Substitutions in an antibody Fv designed against a bacterial cytidyltransferase

The target is a bacterial cytidyltransferase, with this sequence: MFNINQPTVQMMGRYQPWHGGHRELFKQAMKRTGQIAIFVRNMPVNNDNPLKFEEVAEIITEDLTKHNFTIDKDYVIMQVPNIVDITYGRDVGYSITLERLPDEIENISATAIRELWKKEKLKMS

The starting Fv, numbered sequentially along VH and along VL, is: VH: QVQLQQSGAELARPGASVKLSCKASGYISTLSATQWLKQRPGQGLEWIGAIFTGSGSTKFTQKFKDKATLTADKSSTTAYMQLSSLASEDSAVYYCARTNLRVYALQYWGQGTTLTVSS VL: QAVVTQESALTTSPGETVTLTCRSSTGAVTDDYYVNWVQEKPDHLFTGLIGGSGKRVPGVPARFSGSLIGDKAALIITGAQTEDEAIYFCALRPIFHYVFGGGTKLTVL

Here is the predicted structure of the unmutated complex.
Amino acid sequence: MFNINQPTVQMMGRYQPWHGGHRELFKQAMKRTGQIAIFVRNMPVNNDNPLKFEEVAEIITEDLTKHNFTIDKDYVIMQVPNIVDITYGRDVGYSITLERLPDEIENISATAIRELWKKEKLKMS
Amino acid sequence: QVQLQQSGAELARPGASVKLSCKASGYISTLSATQWLKQRPGQGLEWIGAIFTGSGSTKFTQKFKDKATLTADKSSTTAYMQLSSLASEDSAVYYCARTNLRVYALQYWGQGTTLTVSS
Amino acid sequence: QAVVTQESALTTSPGETVTLTCRSSTGAVTDDYYVNWVQEKPDHLFTGLIGGSGKRVPGVPARFSGSLIGDKAALIITGAQTEDEAIYFCALRPIFHYVFGGGTKLTVL
Repeated sequence: MFNINQPTVQMMGRYQPWHGGHRELFKQAMKRTGQIAIFVRNMPVNNDNPLKFEEVAEIITEDLTKHNFTIDKDYVIMQVPNIVDITYGRDVGYSITLERLPDEIENISATAIRELWKKEKLKMS
Repeated sequence: QVQLQQSGAELARPGASVKLSCKASGYISTLSATQWLKQRPGQGLEWIGAIFTGSGSTKFTQKFKDKATLTADKSSTTAYMQLSSLASEDSAVYYCARTNLRVYALQYWGQGTTLTVSS
Repeated sequence: QAVVTQESALTTSPGETVTLTCRSSTGAVTDDYYVNWVQEKPDHLFTGLIGGSGKRVPGVPARFSGSLIGDKAALIITGAQTEDEAIYFCALRPIFHYVFGGGTKLTVL
């Protein structure tokens, strides 16, 4: 069970959509704390952000379930404002970690996925 | 342990509207949508659309976007589907279903509501 | 307009392995279609069997499994039981809506 009192890694992003690159970051973060809070930045729906929050959450949940992670146990998903800056003071009790992934994973692109979706929608309509 | 209880059978005349309900008992995440489906006699299932309990956000097939209206009452955990301008082809059994997010499956189904449209 | 096609009927015997298939008119069924399998028993009793993750719904017997075989999705019942006589629907979820197949009536004799 996800425990609000335990150490947790925060992941934050638009996830338009979530993809294998985000899943690899999730896996690395799981090694640090054993639980993750996924913050989905709220964006207006447009060409660069075609998904509503619930659709973002569906993709994350289905992908992580396929990879043996369980919602409300290993992670939670939260809608947050469009956060663009992280301000902190002296002596904070947290870290900000940059993860570097292998090049083939780093090349996964949400933009490319969205372009494929536009093609599929045109074929299906 | 989730159960979906749908409203009782409806008899309606052509041109009328009806409002069907689907009440959930037990905990279901607000990230799970309530799906609505239609089954005509001797036919398979046809997906109408869905509503997300938390936001009230909806989606529909093109066929149903002018036929069905989906709403939800978060406080009573009840989803509603209103069908308008009823015709004989609207006679069917209507189901609600919800996703178990832990396996991402349509696990939970209501018992169905039979709608009969006749003069 | 995607059309999802299933066998209309299949007959098997207790103890046999039977495979139900699900094909899309738009091309090969891939992991991105998030295939669900649903069982309908008499008196319109619907239950989910397999989710889009490929996992069994809790309480579903281990004899049920879902997979991709060639360009189709498949529901495999390993060692069919008489109680498995039912109608089985597959549903694909391209781009956040469901498209259901016509259902397969499985008879177990």

All structures and binding effects described here are inferred by computation, and none has been observed in an experiment.

Trial 1 makes VL Gly52Arg and VL Ser53Tyr in CDR-L2, and the result is a predicted loss. In the parent, here the starting design, VL Ser53 rests against target Thr65, while VL Gly52 has no lasting contact. The variant cannot be placed confidently on the target. The larger side chains may crowd this loop, but their effects cannot be separated.

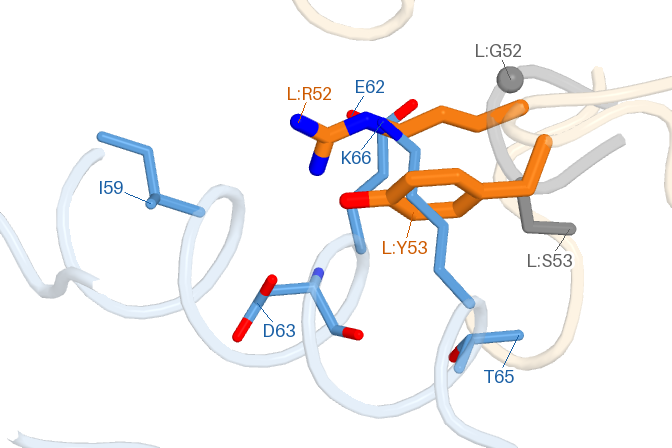
VL Ser53Tyr and Gly52Arg overlaid on the parent's pose near target Glu62, Thr65 and Lys66, with old side chains gray, new ones orange and target residues blue. Throughout, dashed lines are the polar contacts of just the one model drawn; the text goes by what most predictions agree on, which may be fewer bonds.

Trial 2 combines VH Tyr104Arg, VL Gly52Lys and VL Ser53Tyr, and is predicted to diminish binding. The parent's VH Tyr104, in CDR-H3, hydrogen-bonds to target Glu58 and lies against Glu58, Thr61 and Glu62. Arginine might seem a natural partner for glutamates, yet no reliable pose emerges. Since CDR-L2 is enlarged again, the arginine may not be responsible.

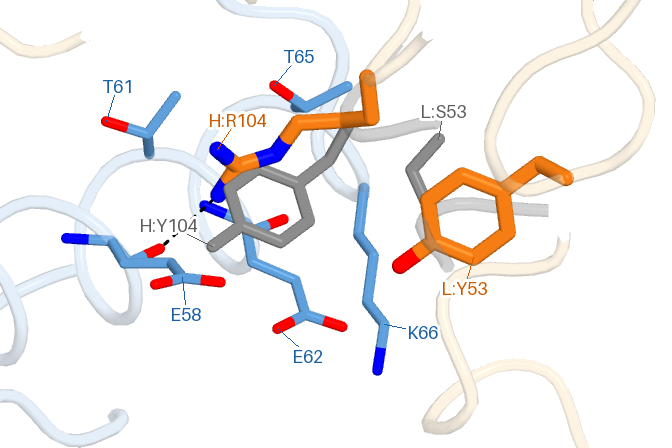
VH Tyr104Arg and VL Ser53Tyr with target Glu58, Thr61, Glu62, Thr65 and Lys66.

Trial 3 tries VH Phe52Tyr and VH Leu101Tyr, with no appreciable predicted change. VH Tyr52 keeps the ring against target Glu54 and Glu58 and adds a hydrogen bond to Glu58. VH Tyr101 still meets target Thr61 but lacks the leucine's backbone hydrogen bond to Thr65, and VL Asp31 loses its backbone bond to target Lys66. These changes may cancel out.

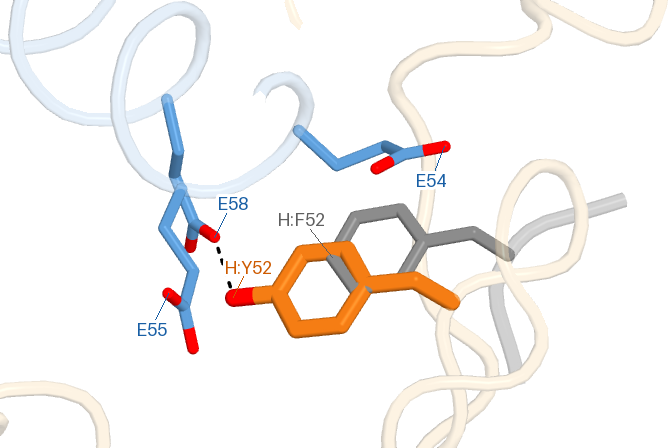
VH Phe52Tyr with target Glu54, Glu55 and Glu58.

Trial 4 places VL Arg93Pro and VL His97Phe in CDR-L3, and the predicted effect is negative. VL Arg93 forms salt bridges with target Glu58 and Glu62, whereas VL His97 only grazes target Met124. The variant's pose is uncertain. Proline removes the charge and constrains the backbone, making it the likelier cause.

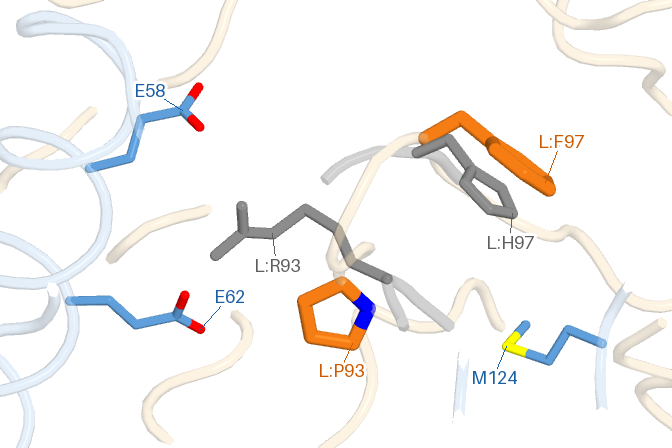
VL Arg93Pro and His97Phe overlaid on the parent's pose, with target Glu58, Glu62 and Met124.

With VH Phe52Leu, VH Lys59Arg and VL Tyr34Phe, trial 5 is less likely to bind, by the model. In the parent, VH Phe52 covers target Glu54 and Glu58, VH Lys59 pairs with Glu58, and VL Tyr34 leans on target Glu62. Each substitution looks conservative, but together they leave no dependable pose, and no single cause can be identified.

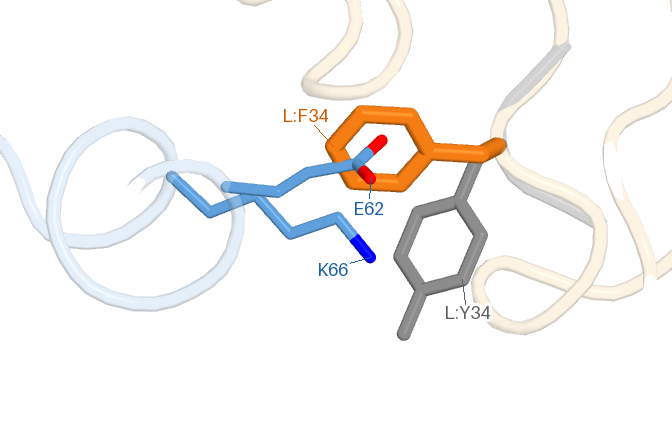
VL Tyr34Phe overlaid on the parent's pose, with target Glu62 and Lys66.

Trial 6, VL Asp31Glu with VL Ser53Asp, gives a predicted loss. The parent's VL Asp31 backbone bond to target Lys66 and VL Ser53 contact with target Thr65 give way to an unsettled complex. Adding negative charge near a glutamate-rich helix is one plausible problem.

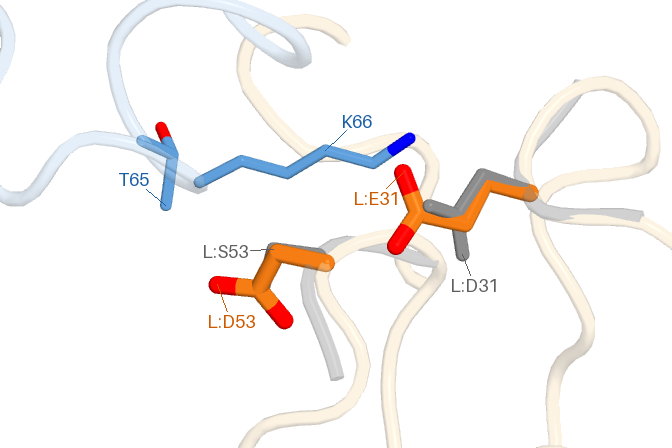
VL Ser53Asp and Asp31Glu overlaid on the parent's pose, with target Thr65 and Lys66.

Trial 7 alters CDR-H2 with VH Phe52Asn and VH Ser55Tyr, and is predicted to diminish binding. The pair removes both the ring lying on target Glu54 and Glu58 and the serine that hydrogen-bonds to Glu54. No convincing pose results. Asparagine offers less packing surface, and tyrosine may be too long to replace the serine.

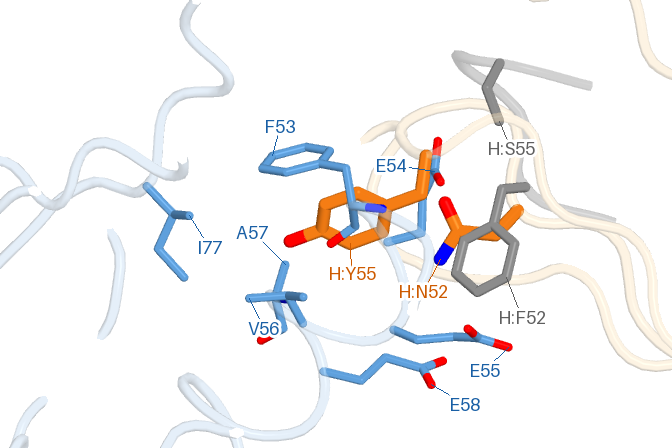
VH Ser55Tyr and Phe52Asn overlaid on the parent's pose, with target Phe53 through Glu58 and Ile77.

For trial 8, VH Ser55Asn with VL Gly52Tyr, the predicted effect is negative. Asparagine could in principle keep the bond to target Glu54, but the model cannot position this variant confidently. Every replacement of VH Ser55 or VL Gly52 so far accompanies a loss, suggesting that both need to stay small, though neither is tested alone.

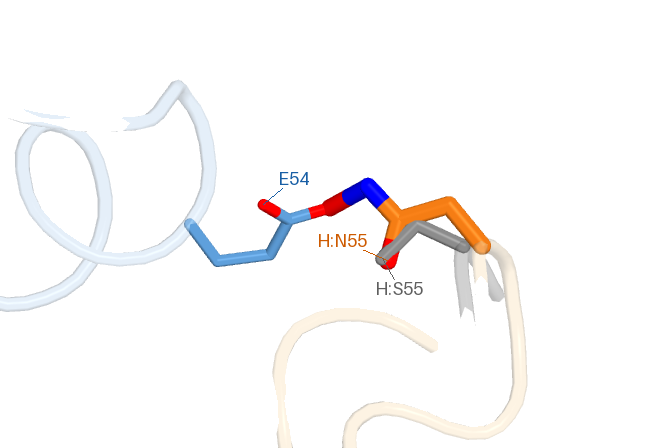
VH Ser55Asn with target Glu54.

Trial 9 introduces VH Thr53Pro and VL Gly54Lys, and brings a predicted gain. Neither position contacts the target steadily, before or after. Elsewhere, VL Asp32 acquires a salt bridge to target Lys66, and VL Ser53 leaves target Thr65. The effect is presumably indirect, perhaps through loop shape. This variant becomes the parent.

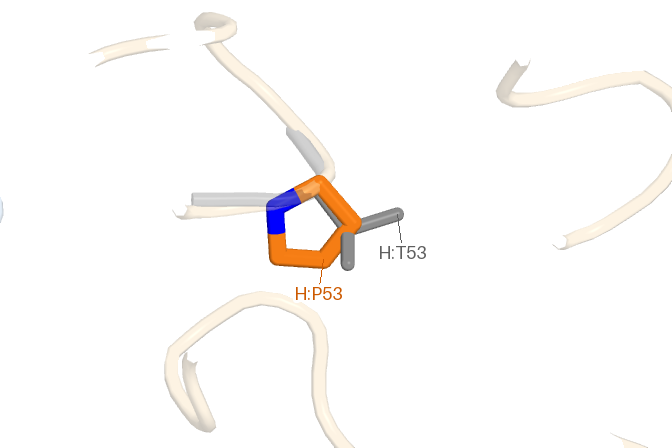
VH Thr53Pro, with no target residue close enough to draw.

Trial 10 rewrites CDR-L1 with VL Asp31Pro, Asp32Ala and Tyr34Asn, leaving predicted binding about level. Both aspartates form salt bridges with target Lys66 in the parent, and their replacements hardly reach it. VL Asn34 gives up the tyrosine's contact with Lys66 but stays against target Glu62 and hydrogen-bonds to it. Either that bond compensates or the salt bridges contribute little. The parent stays.

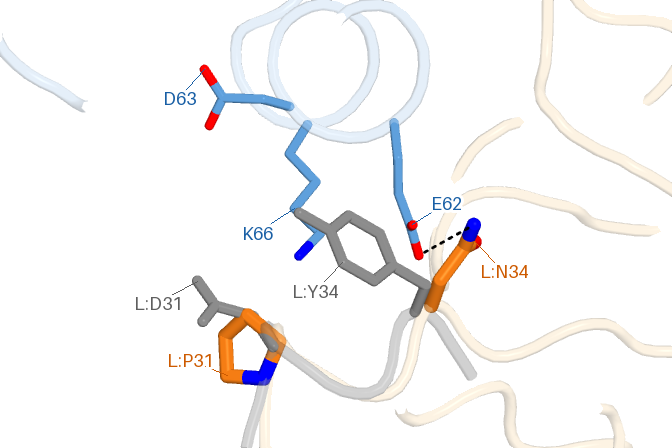
VL Tyr34Asn and Asp31Pro with target Glu62, Asp63 and Lys66.

Trial 11 pairs VH Phe52Tyr with VL Ile95Tyr, and the predicted effect is neutral. VH Tyr52 again hydrogen-bonds to target Glu58 and now also touches Glu55. VL residue 95 trades target Glu120 for Trp117 and Lys121, while VH Tyr104 loses target Thr61. The added bond again brings no net benefit, and neither substitution is kept.

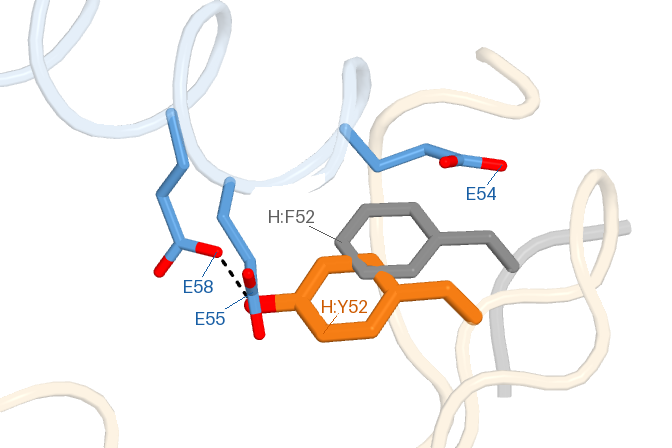
VH Phe52Tyr with target Glu54, Glu55 and Glu58.

Trial 12, with VH Ala33Ser and VL Tyr34Leu, is more likely to bind, by the model. VL Leu34 sits against target Glu62 and Lys66 as the tyrosine does, so a ring appears unnecessary here. VH residue 33 has no steady contact in either form. The VH Gly54 backbone gains a hydrogen bond to target Glu54, while VL Asp31 stops packing against Lys66. The Fv may simply seat better, and both substitutions carry forward.

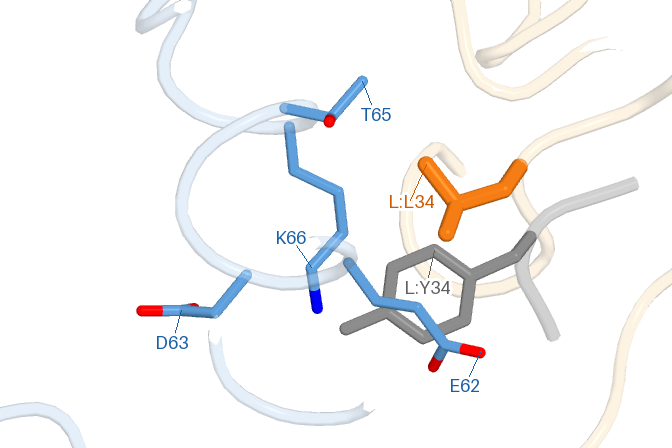
VL Tyr34Leu with target Glu62, Asp63, Thr65 and Lys66.

Trial 13 makes VH Thr99Arg and VL Ile95Leu, and is predicted to boost binding. The threonine makes no regular contact, but VH Arg99 reaches target Glu58 and forms a salt bridge. VL Leu95 keeps the contact that isoleucine has in this parent with target Ile59. VH Ser57 also settles against target Lys52, and VH Leu101 leaves target Thr61. The new charge pair is the most evident explanation, although it is not isolated. Both substitutions join the parent.

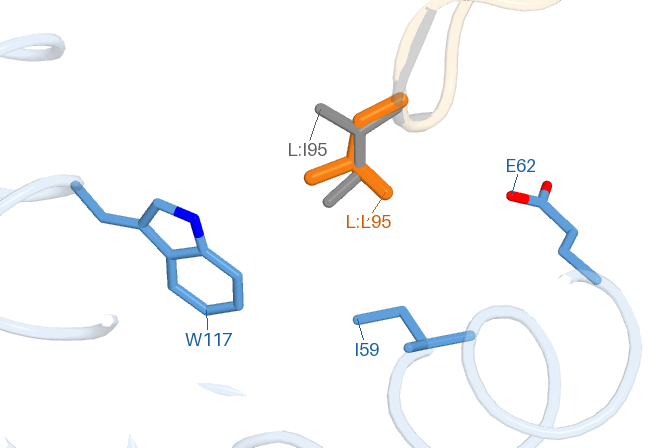
VL Ile95Leu with target Ile59, Glu62 and Trp117.

Trial 14 combines VH Leu101Tyr and VH Tyr104Arg, for a large predicted loss. In this parent, VH Leu101 touches target Ile71, and VH Tyr104 lies on target Thr61 and Glu62, hydrogen-bonding to the latter. The variant has no trustworthy pose. Leu101Tyr is tolerated in trial 3, on an earlier parent, whereas Tyr104Arg again accompanies a loss. An arginine here may compete with VH Arg99 and VL Arg93 for the same glutamates.

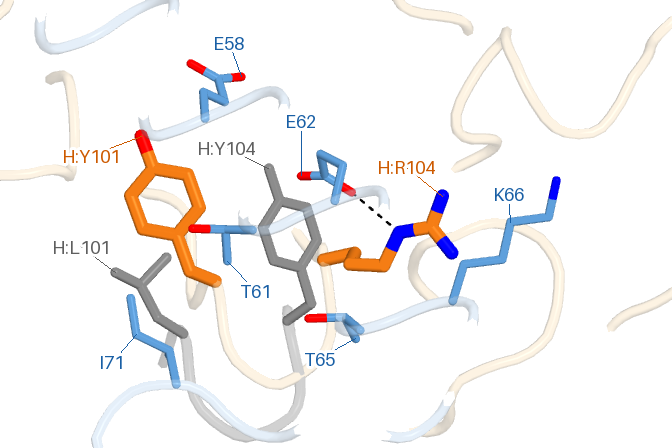
VH Tyr104Arg and Leu101Tyr with target Glu58, Thr61, Glu62, Thr65, Lys66 and Ile71.

With VH Leu31Lys and VH Leu101Arg, trial 15 has a negative predicted effect. VH Leu31 nestles against target Phe53, Ala57 and Ile77, while the lysine only brushes Ile77. VH Arg101 keeps target Ile71 and adds a salt bridge to Asp72. VH Tyr104 gains a hydrogen bond to target Glu58, and VH Gly54 loses its bond to Glu54. Giving up the hydrophobic patch probably costs more than the new polar contacts return.

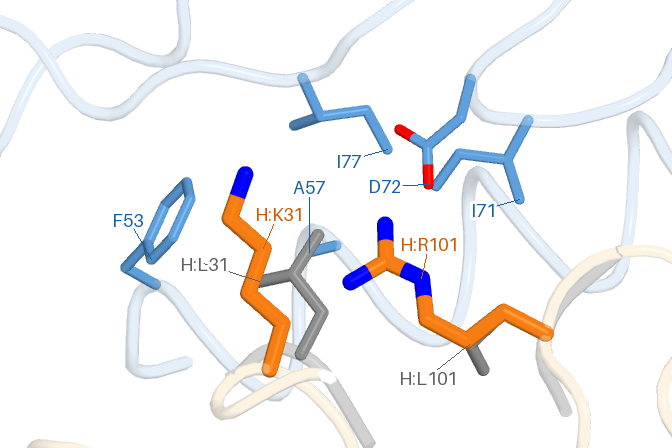
VH Leu31Lys and Leu101Arg with target Phe53, Ala57, Ile71, Asp72 and Ile77.

Trial 16 makes VH Tyr104Ile, VL Ser53Thr and VL Pro94Gly, and yields a predicted gain. VH Ile104 gives up target Thr61 and the hydrogen bond to Glu62, packing instead against Glu62 and Thr65. VL residue 53 remains without steady contact, and VL Gly94 just reaches Glu62. VH Arg99 now bridges to Glu62 too, and VH Lys59 meets target Glu55, while VH Ser57 and Leu101 lose their packing on target Lys52 and Ile71. The smaller isoleucine may make room for Arg99, but none of the substitutions can be credited alone. All are kept.

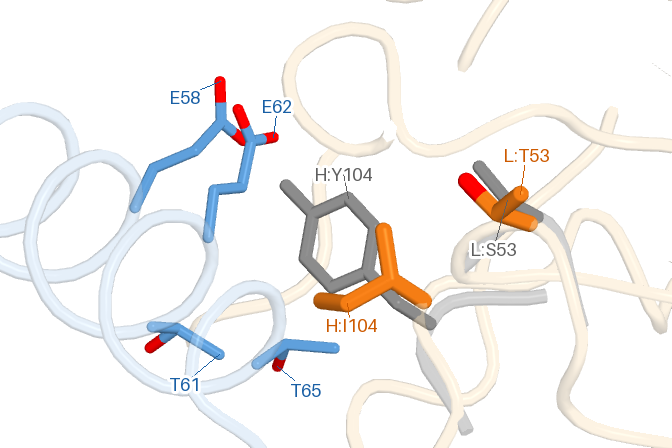
VH Tyr104Ile and VL Ser53Thr with target Glu58, Thr61, Glu62 and Thr65.

The trial 16 variant is the best overall, with a confidently modelled interface and a large predicted gain over the start. It carries VH Ala33Ser, Thr53Pro, Thr99Arg and Tyr104Ile, and VL Tyr34Leu, Ser53Thr, Gly54Lys, Pro94Gly and Ile95Leu.

Its sequence is: VH: QVQLQQSGAELARPGASVKLSCKASGYISTLSSTQWLKQRPGQGLEWIGAIFPGSGSTKFTQKFKDKATLTADKSSTTAYMQLSSLASEDSAVYYCARRNLRVIALQYWGQGTTLTVSS VL: QAVVTQESALTTSPGETVTLTCRSSTGAVTDDYLVNWVQEKPDHLFTGLIGGTKKRVPGVPARFSGSLIGDKAALIITGAQTEDEAIYFCALRGLFHYVFGGGTKLTVL

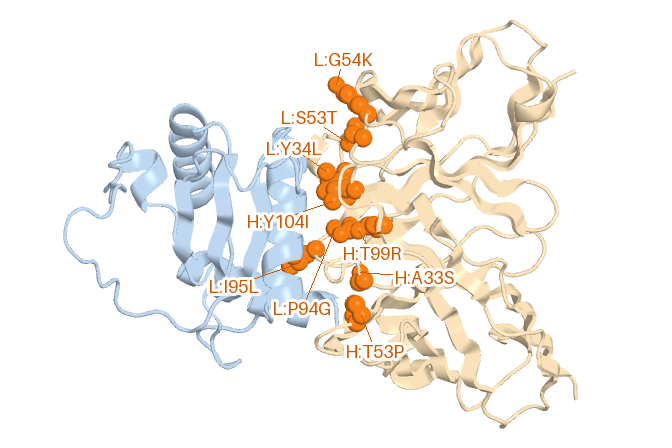
The final complex, with the target pale blue, the binder pale orange and side chains that differ from the start as orange spheres.

The predictions favor a binder that meets the target's acidic helix with well-placed positive charges: VH Arg99 and VL Arg93 on target Glu58 and Glu62, and VH Lys59 on target Glu55. Target Glu54 suits the small hydroxyl side chain of VH Ser55 and nearby backbone hydrogen bonds, with an aromatic ring alongside at VH 52.

Around these charges, the model prefers nonpolar packing. VH Leu31 covers target Phe53 and Ala57, VL Leu95 covers Ile59 and Trp117, and VL Phe96 reaches Leu51 and Ile59. Aliphatic VH Ile104 and VL Leu34 lie against target Glu62, and beyond them VL Lys55 holds target Thr65 and Asn68.

With the caution that every trial changes several residues, the predictions argue against charge at VH 31, arginine at VH 104, removing VL Arg93 or the VH 52 ring, enlarging VH Ser55 or VL Gly52, and bulky or acidic residues at VL 53. An extra hydrogen bond or salt bridge does not reliably improve predicted binding when existing contacts are lost along the way.